Engineer: A phenylalanine on a strand of our target, a bacterial ACT domain-containing protein, lies against the first binding loop of a nanobody. Numbering is sequential along each chain, with no antibody scheme.

Target: MVAKQLSIFLENKSGRLTEVTEVLAKEGVNLSALCIAENADFGILRGIVSEPDKAYKALKDNHFAVNVTDVVGISCPNIPGSLSKVLRFLSDEGVFIEYMYSFANGNTANVIIRPNDMENCIRVLTEKKVDLLAASDLYKL

Starting nanobody: QVQLVESGGGLVQVGGSLRLSCVVSGSDFIVDRVGWYRQAPGKRREMVADIDALGRPYYAGSVKGRFTISRDNAKKTSYLQMNNVKPEDTGVYYCRLEEGPIYWGQGTQVTVSS

Structure prediction before any mutation:
Amino acid sequence: MVAKQLSIFLENKSGRLTEVTEVLAKEGVNLSALCIAENADFGILRGIVSEPDKAYKALKDNHFAVNVTDVVGISCPNIPGSLSKVLRFLSDEGVFIEYMYSFANGNTANVIIRPNDMENCIRVLTEKKVDLLAASDLYKL
Amino acid sequence: QVQLVESGGGLVQVGGSLRLSCVVSGSDFIVDRVGWYRQAPGKRREMVADIDALGRPYYAGSVKGRFTISRDNAKKTSYLQMNNVKPEDTGVYYCRLEEGPIYWGQGTQVTVSS
Repeated sequence: MVAKQLSIFLENKSGRLTEVTEVLAKEGVNLSALCIAENADFGILRGIVSEPDKAYKALKDNHFAVNVTDVVGISCPNIPGSLSKVLRFLSDEGVFIEYMYSFANGNTANVIIRPNDMENCIRVLTEKKVDLLAASDLYKL
Repeated sequence: QVQLVESGGGLVQVGGSLRLSCVVSGSDFIVDRVGWYRQAPGKRREMVADIDALGRPYYAGSVKGRFTISRDNAKKTSYLQMNNVKPEDTGVYYCRLEEGPIYWGQGTQVTVSS
């Protein structure tokens, strides 16, 4: 249920994202999902990879600032209202979403969520029978 | 080794101000979440404030509007500015770093007196 997300520092410098992807490619690690969050000075690449521990070590060995963040993935129907229903379940129980990102896969949407309270988030999603993705399923997307 | 060293605690009058500092070593810091927790005698350790890698702060309701968390990535330091302190702010304040693993400092005592 809880998956490992990489959080990788990206300087405002040409080519840093490319270098990250090249390090992962050299190690045979696939990047299944990503987003970039930024402020005025730098960015953070948030990524789900096929082999988180291998990727972490390779990026550290190549002198990137990188850390591992706990996230949860869900699958919901790719139709109007399906995501808002899940978000309502969480908000009614006081679960704050610090960030999320999603991608469509045919008739479903996969959504990566970083909540403020992981245990409570998983409890609510489980009680409401939301389709929680196994970490291994996230890594092989 | 990751080490967290708090400073700035002490005695402060009700309505006064105090600034806590947490210096981090052995970590890249810039990609880490850093925060402040507190523990009063007989109570559980509770979150006070934290700040994510992008500089976005989060506060407990009891301190919102009175406390300000910040970070200085060049100095690998987090600050907690405590303004308009109340007796219920008394406790040991701990720095917490989330690098994946969670690290704690040894704590610094804050005592609010009338």

Analyst: That is the target's Phe9. All structures and binding effects here are computed, and none is measured.

Engineer: The first candidate combines Ile30→Phe, Val31→Tyr, Leu54→Tyr and Arg56→Val. Ile30 and Val31 rest on the target's Phe9, Leu54 meets its Phe42 and Ile44, and Arg56 is near its Arg46. Is the interface damaged?

Analyst: Yes, predicted binding falls sharply, and no reliable pose emerges. The added rings may crowd the interface, but no single mutation can be blamed.

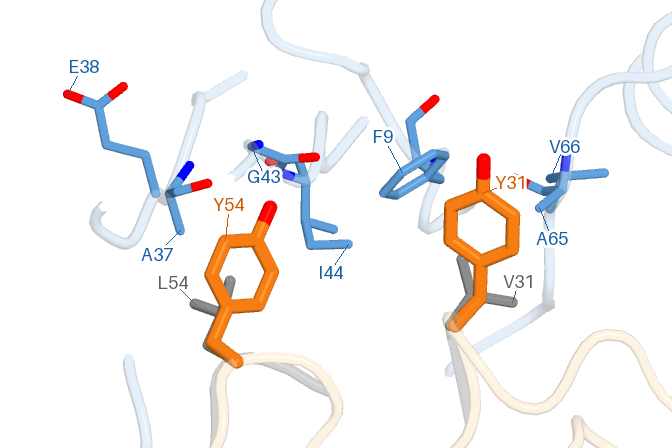
Val31→Tyr and Leu54→Tyr overlaid on the earlier pose, with old side chains gray, new ones orange and target residues, including Phe9 and Ile44, blue. Only one of the repeated predictions is pictured each time, with dashes for its possible hydrogen bonds; the description keeps to bonds found in a majority of the models.

Engineer: Glu99, in CDR3, grazes the target's Asn67 and Val68. Is Glu99→Asp worth it?

Analyst: Probably, since a gain is predicted. This becomes the parent, the design we mutate and compare against. Asp99 brushes the target's Tyr56, Val66 and Asn67, while binder Glu98 nears target Asp70, a like charge. These contacts don't explain the gain.

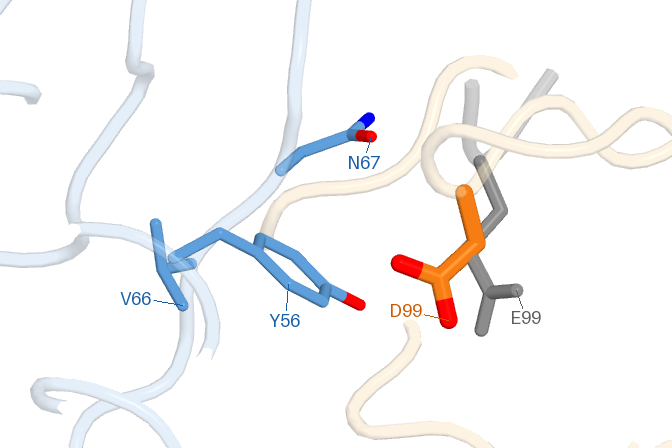
Glu99→Asp beside target Tyr56, Val66 and Asn67.

Engineer: Val31 packs against the target's Phe9, Ala65, Val66 and Asn67, with a backbone hydrogen bond to Asn67. Where does Val31→Arg rank?

Analyst: Far below the parent in the predictions, with no dependable pose. A long, charged side chain probably fits poorly where a compact, nonpolar one sits.

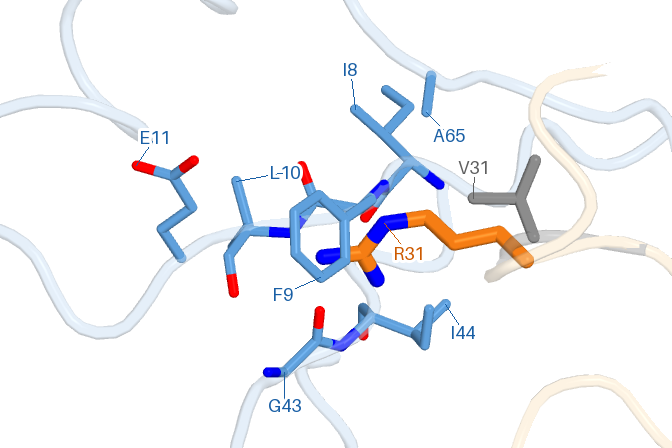
Val31→Arg overlaid on the earlier pose near target Ile8, Phe9 and Ala65.

Engineer: Ile30 lies against the target's Phe9 and Phe42. Which way would Ile30→Leu move binding?

Analyst: Downward, by prediction. Leucine keeps Phe9 but trades Phe42 for Ala65. Isoleucine branches closer to the backbone, which may help it meet both rings.

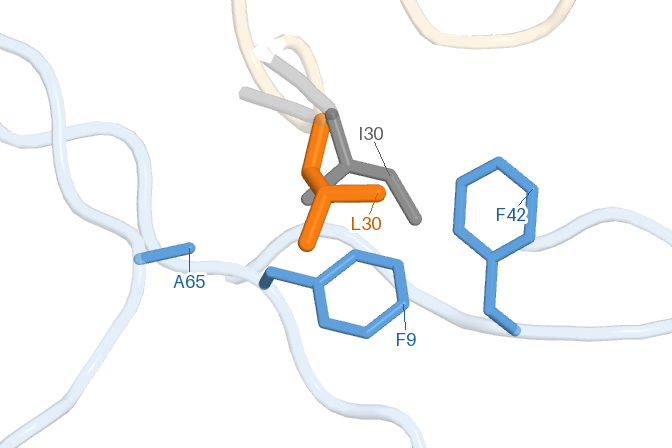
Ile30→Leu with target Phe9, Phe42 and Ala65.

Engineer: Asp52, in CDR2, has no lasting contact with the target. Does Asp52→Glu hurt?

Analyst: No, a large gain is predicted, making this the parent. Glu52 just reaches the target's Arg46, and binder Glu98 no longer sits near target Asp70. The longer acid may better approach positive charge, though so light a contact hardly explains the gain.

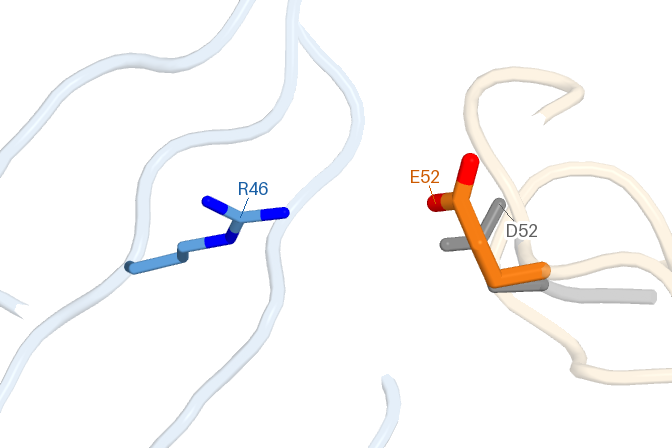
Asp52→Glu near target Arg46.

Engineer: Asp32, in CDR1, hydrogen-bonds to the target's Asn67. Is Asp32→Asn worthwhile?

Analyst: Not for binding, where little change is expected, so the parent stays. Asn32 only skims Asn67, suggesting that neither the charge nor that bond is essential.

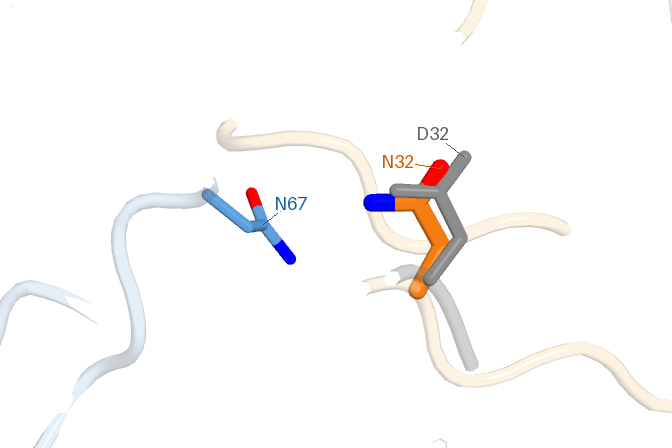
Asp32→Asn beside target Asn67.

Engineer: Gly55, in CDR2, makes no regular target contact. How does Gly55→Ala compare?

Analyst: It is predicted to rank below the parent. Alanine packs against the target's Glu98 and Tyr99, but binder Leu54 loses its backbone bond to target Asn39. The binder's Asp50 and Glu52 also approach target Glu98, so repulsion may outweigh the added packing.

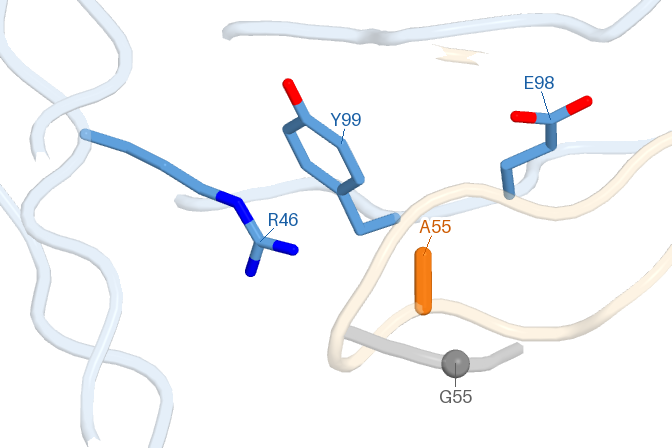
Gly55→Ala near target Arg46, Glu98 and Tyr99, with the old binder overlaid on the new pose.

Engineer: Suppose we combine Asp32→Ala, Arg33→Ser, Glu52→Asp and Ala53→Gly. On the target, Asp32 bonds to Asn67, Arg33 forms a salt bridge with Glu98, Glu52 grazes Arg46, and Ala53 grazes Phe42 and Ile44. Where does binding go?

Analyst: Steeply down in the model, which finds no convincing pose. Removing a salt bridge and undoing the gain at 52 could both contribute.

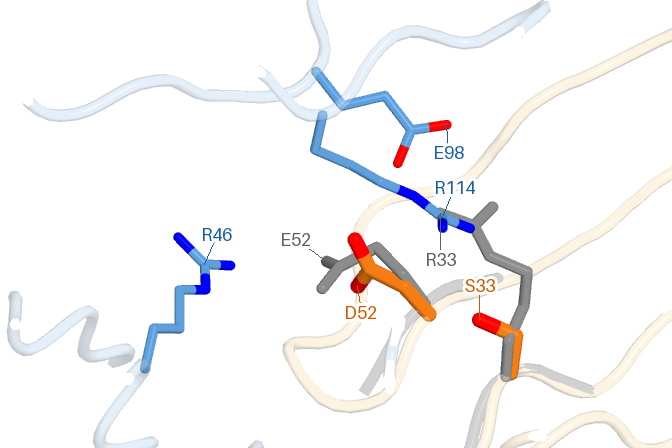
Arg33→Ser and Glu52→Asp overlaid on the earlier pose near target Arg46, Glu98 and Arg114.

Engineer: Arg56 lightly touches the target's Phe96 and Glu98. Does Arg56→Leu weaken the interface?

Analyst: Yes, predicted binding suffers. Leu56 finds no stable contact. In this parent, arginine's reach or its attraction to target Glu98 may help.

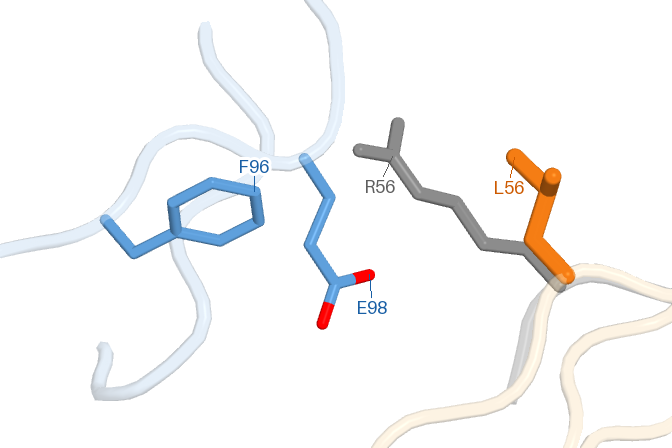
Arg56→Leu with target Phe96 and Glu98.

Engineer: Leu54 rests on the target's Ala37, Glu38, Phe42 and Ile44, and its backbone bonds to Asn39. Is Leu54→Ile worth making?

Analyst: No real change in binding is expected, so the parent stands. Isoleucine keeps those contacts and adds packing on Asn39 and Gly43, while binder Glu52 pairs with target Arg46. Either aliphatic shape seems to fit.

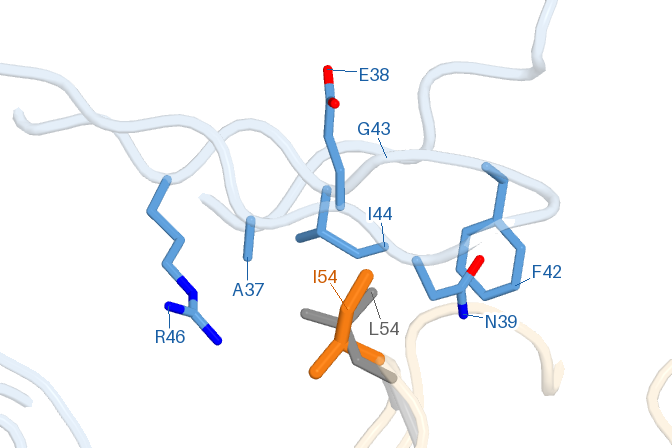
Leu54→Ile among target Ala37, Asn39, Phe42 and Ile44.

Engineer: Next come Leu54→Phe, Arg56→Leu, Asp99→Glu and Ile102→Thr. Leu54 covers that same patch, Arg56 and Asp99 touch the target lightly, and Ile102 has no steady partner. How does this rank?

Analyst: Far below the parent, with no trustworthy pose predicted. Leu56 and Glu99 have each been the poorer choice already, so the ring at 54 need not be the cause.

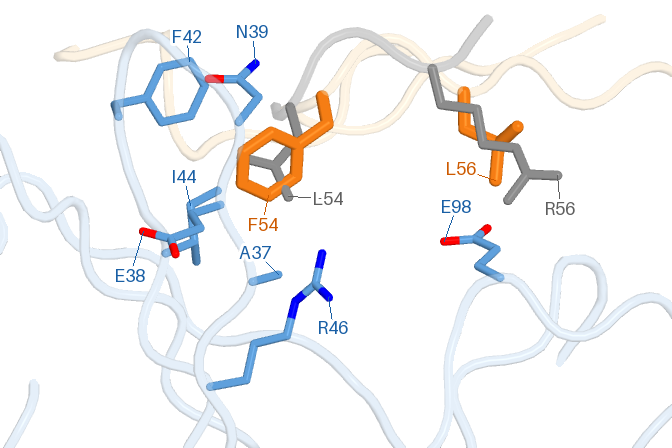
Leu54→Phe and Arg56→Leu near target Phe42, Ile44 and Glu98.

Engineer: And with Leu54→Tyr alone, replacing the leucine against the target's Phe42 and Ile44, which way does binding move?

Analyst: Sharply downward, the model says, and the pose becomes uncertain. Since isoleucine is tolerated, tyrosine's bulk or its hydroxyl is the likely problem.

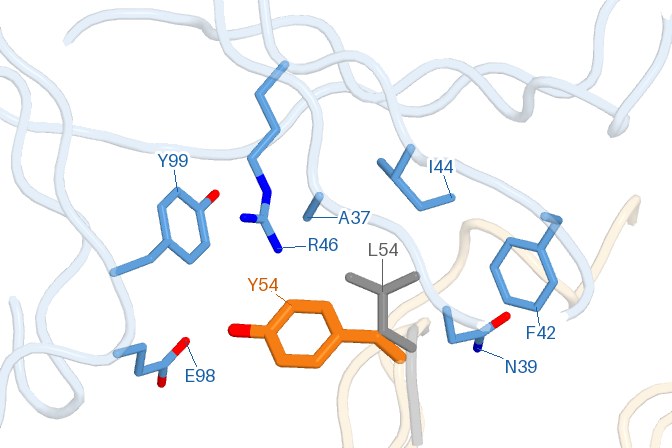
Leu54→Tyr near target Ala37, Phe42 and Ile44.

Engineer: Take Asp28→Glu, Val31→Tyr, Leu54→Arg and Arg56→Tyr. Asp28 forms a salt bridge with the target's Lys60, Val31 and Leu54 hold their nonpolar patches, and Arg56 brushes its Phe96. Is that harmful?

Analyst: Yes, a large loss is predicted, without a settled pose. Enlarging residues 31 and 54 is a plausible cause, though nothing is isolated here.

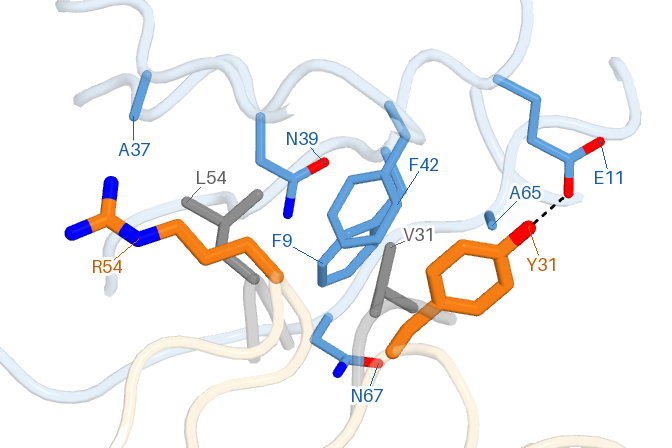
Leu54→Arg and Val31→Tyr near target Phe9, Phe42 and Asn67.

Engineer: Back to Asp32 and its hydrogen bond with the target's Asn67. Is Asp32→Ser worth trying?

Analyst: Probably not, as binding is predicted to fall. Serine hardly touches Asn67, though binder Asp28 gains a bond to target Val66's backbone. Asparagine gives up the Asn67 bond without penalty, so serine's smaller size may be what matters.

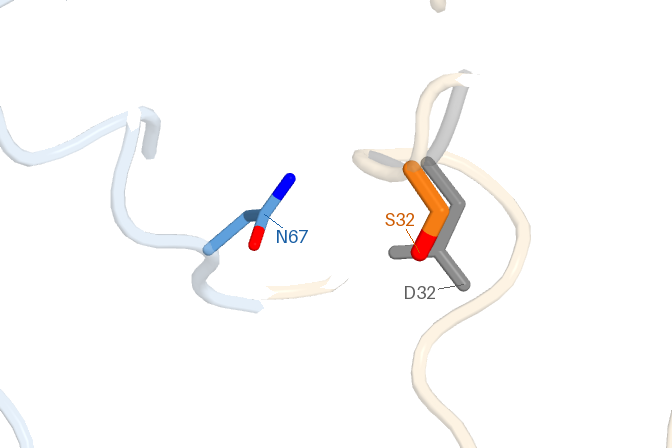
Asp32→Ser beside target Asn67.

Engineer: Where would you place Asp32→His, Leu54→Phe, Arg56→Asn and Tyr58→Glu together? On the target, Asp32 bonds to Asn67, Leu54 meets Phe42, and Tyr58 packs against Phe96 and Glu98, which Arg56 grazes.

Analyst: Far below the parent, by prediction, with no credible pose. A ring at 54 and another acid near target Glu98 are both suspects.

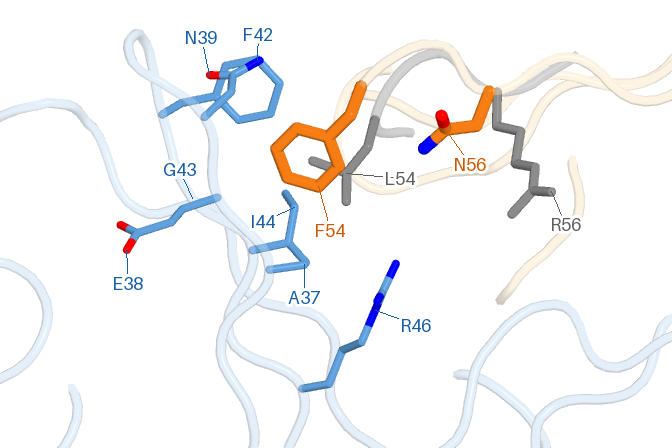
Leu54→Phe and Arg56→Asn near target Phe42, Ile44 and Arg46.

Engineer: Arg33 forms its salt bridge with the target's Glu98 despite lying near the target's Arg114. What would Arg33→Thr do to binding?

Analyst: Lower it greatly, according to the model. Threonine scarcely reaches Glu98, and binder Asp50 ends up near that acid. The binder's Val31 loses its backbone bond to Asn67, and its Tyr58 leaves Phe96. Arg33's charge pairing probably helps position both loops.

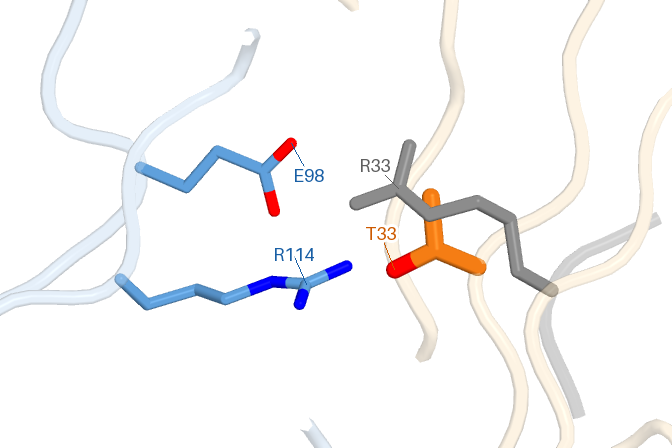
Arg33→Thr with target Glu98 and Arg114.

Engineer: Consider Asp32→Asn, Asp50→Gln, Gly55→Ala and Arg56→Leu. Asp32 bonds to the target's Asn67, Asp50 and Gly55 lack steady contacts, and Arg56 skims its Phe96 and Glu98. Does the interface suffer?

Analyst: No, predicted binding improves greatly, and this becomes the parent. Gln50 hydrogen-bonds to the target's Glu98 and Asn116's backbone. Ala55 packs against its Tyr99, while Leu56 rests on Phe96 and Glu98 and bonds backbone to backbone with the latter. Asn32 only brushes Asn67.

Alone, Ala55 and Leu56 each lower predicted binding, and Asn32 is neutral. Replacing Asp50 may relieve repulsion and let CDR2 settle against target Glu98, but Gln50 never appears alone, so the credit belongs to the combination.

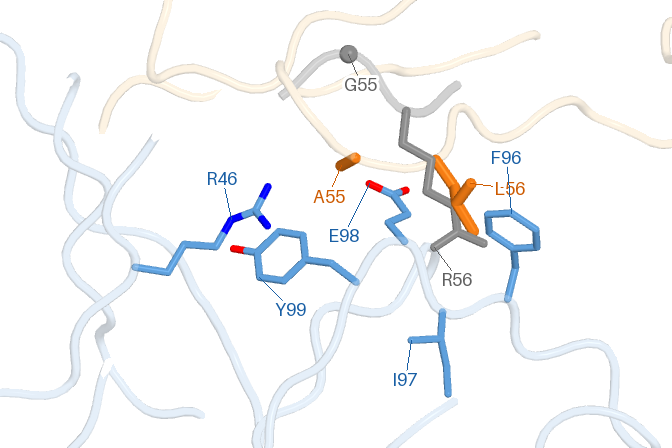
Arg56→Leu and Gly55→Ala near target Phe96, Glu98 and Tyr99, with the old binder overlaid on the new pose.

Engineer: Which design is best overall?

Analyst: That last candidate, predicted to bind far better than the start, with a confidently modelled interface. It carries Asp32→Asn, Asp50→Gln, Asp52→Glu, Gly55→Ala, Arg56→Leu and Glu99→Asp.

Its sequence: QVQLVESGGGLVQVGGSLRLSCVVSGSDFIVNRVGWYRQAPGKRREMVAQIEALALPYYAGSVKGRFTISRDNAKKTSYLQMNNVKPEDTGVYYCRLEDGPIYWGQGTQVTVSS

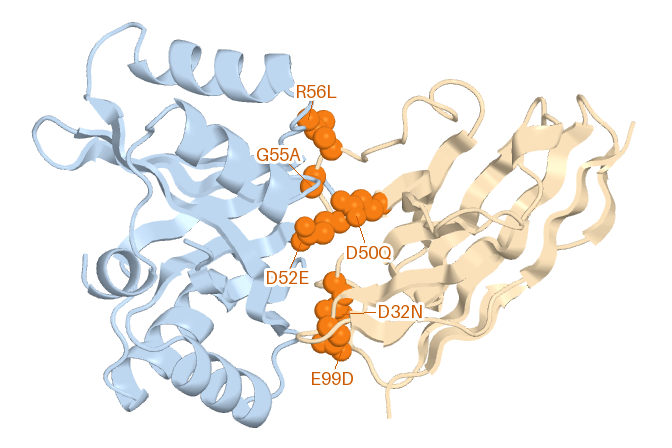
The final complex, with the target pale blue, the binder pale orange and side chains that differ from the start as orange spheres.

Engineer: So what does this target want from a binder?

Analyst: The predictions favor aliphatic side chains on its nonpolar patches: Ile30 against the target's Phe9 and Phe42, compact Val31 beside its Phe9 and Asn67, and leucine or isoleucine at 54 over its Phe42 and Ile44.

Around the target's Glu98, they favor Arg33 for the salt bridge, and neutral Gln50 together with Ala55 and Leu56. Position 52 prefers glutamate, which in the final model pairs with target Arg114, while 99 prefers aspartate and 32 takes aspartate or asparagine. The binder's Asp28, Tyr58 and Glu98 meet the target's Lys60, Phe96 and Arg114 respectively, though none is mutated alone.

The predictions argue against arginine at 31, tyrosine at 54, leucine at 30, serine at 32, threonine at 33, and introducing Ala55 or Leu56 on its own.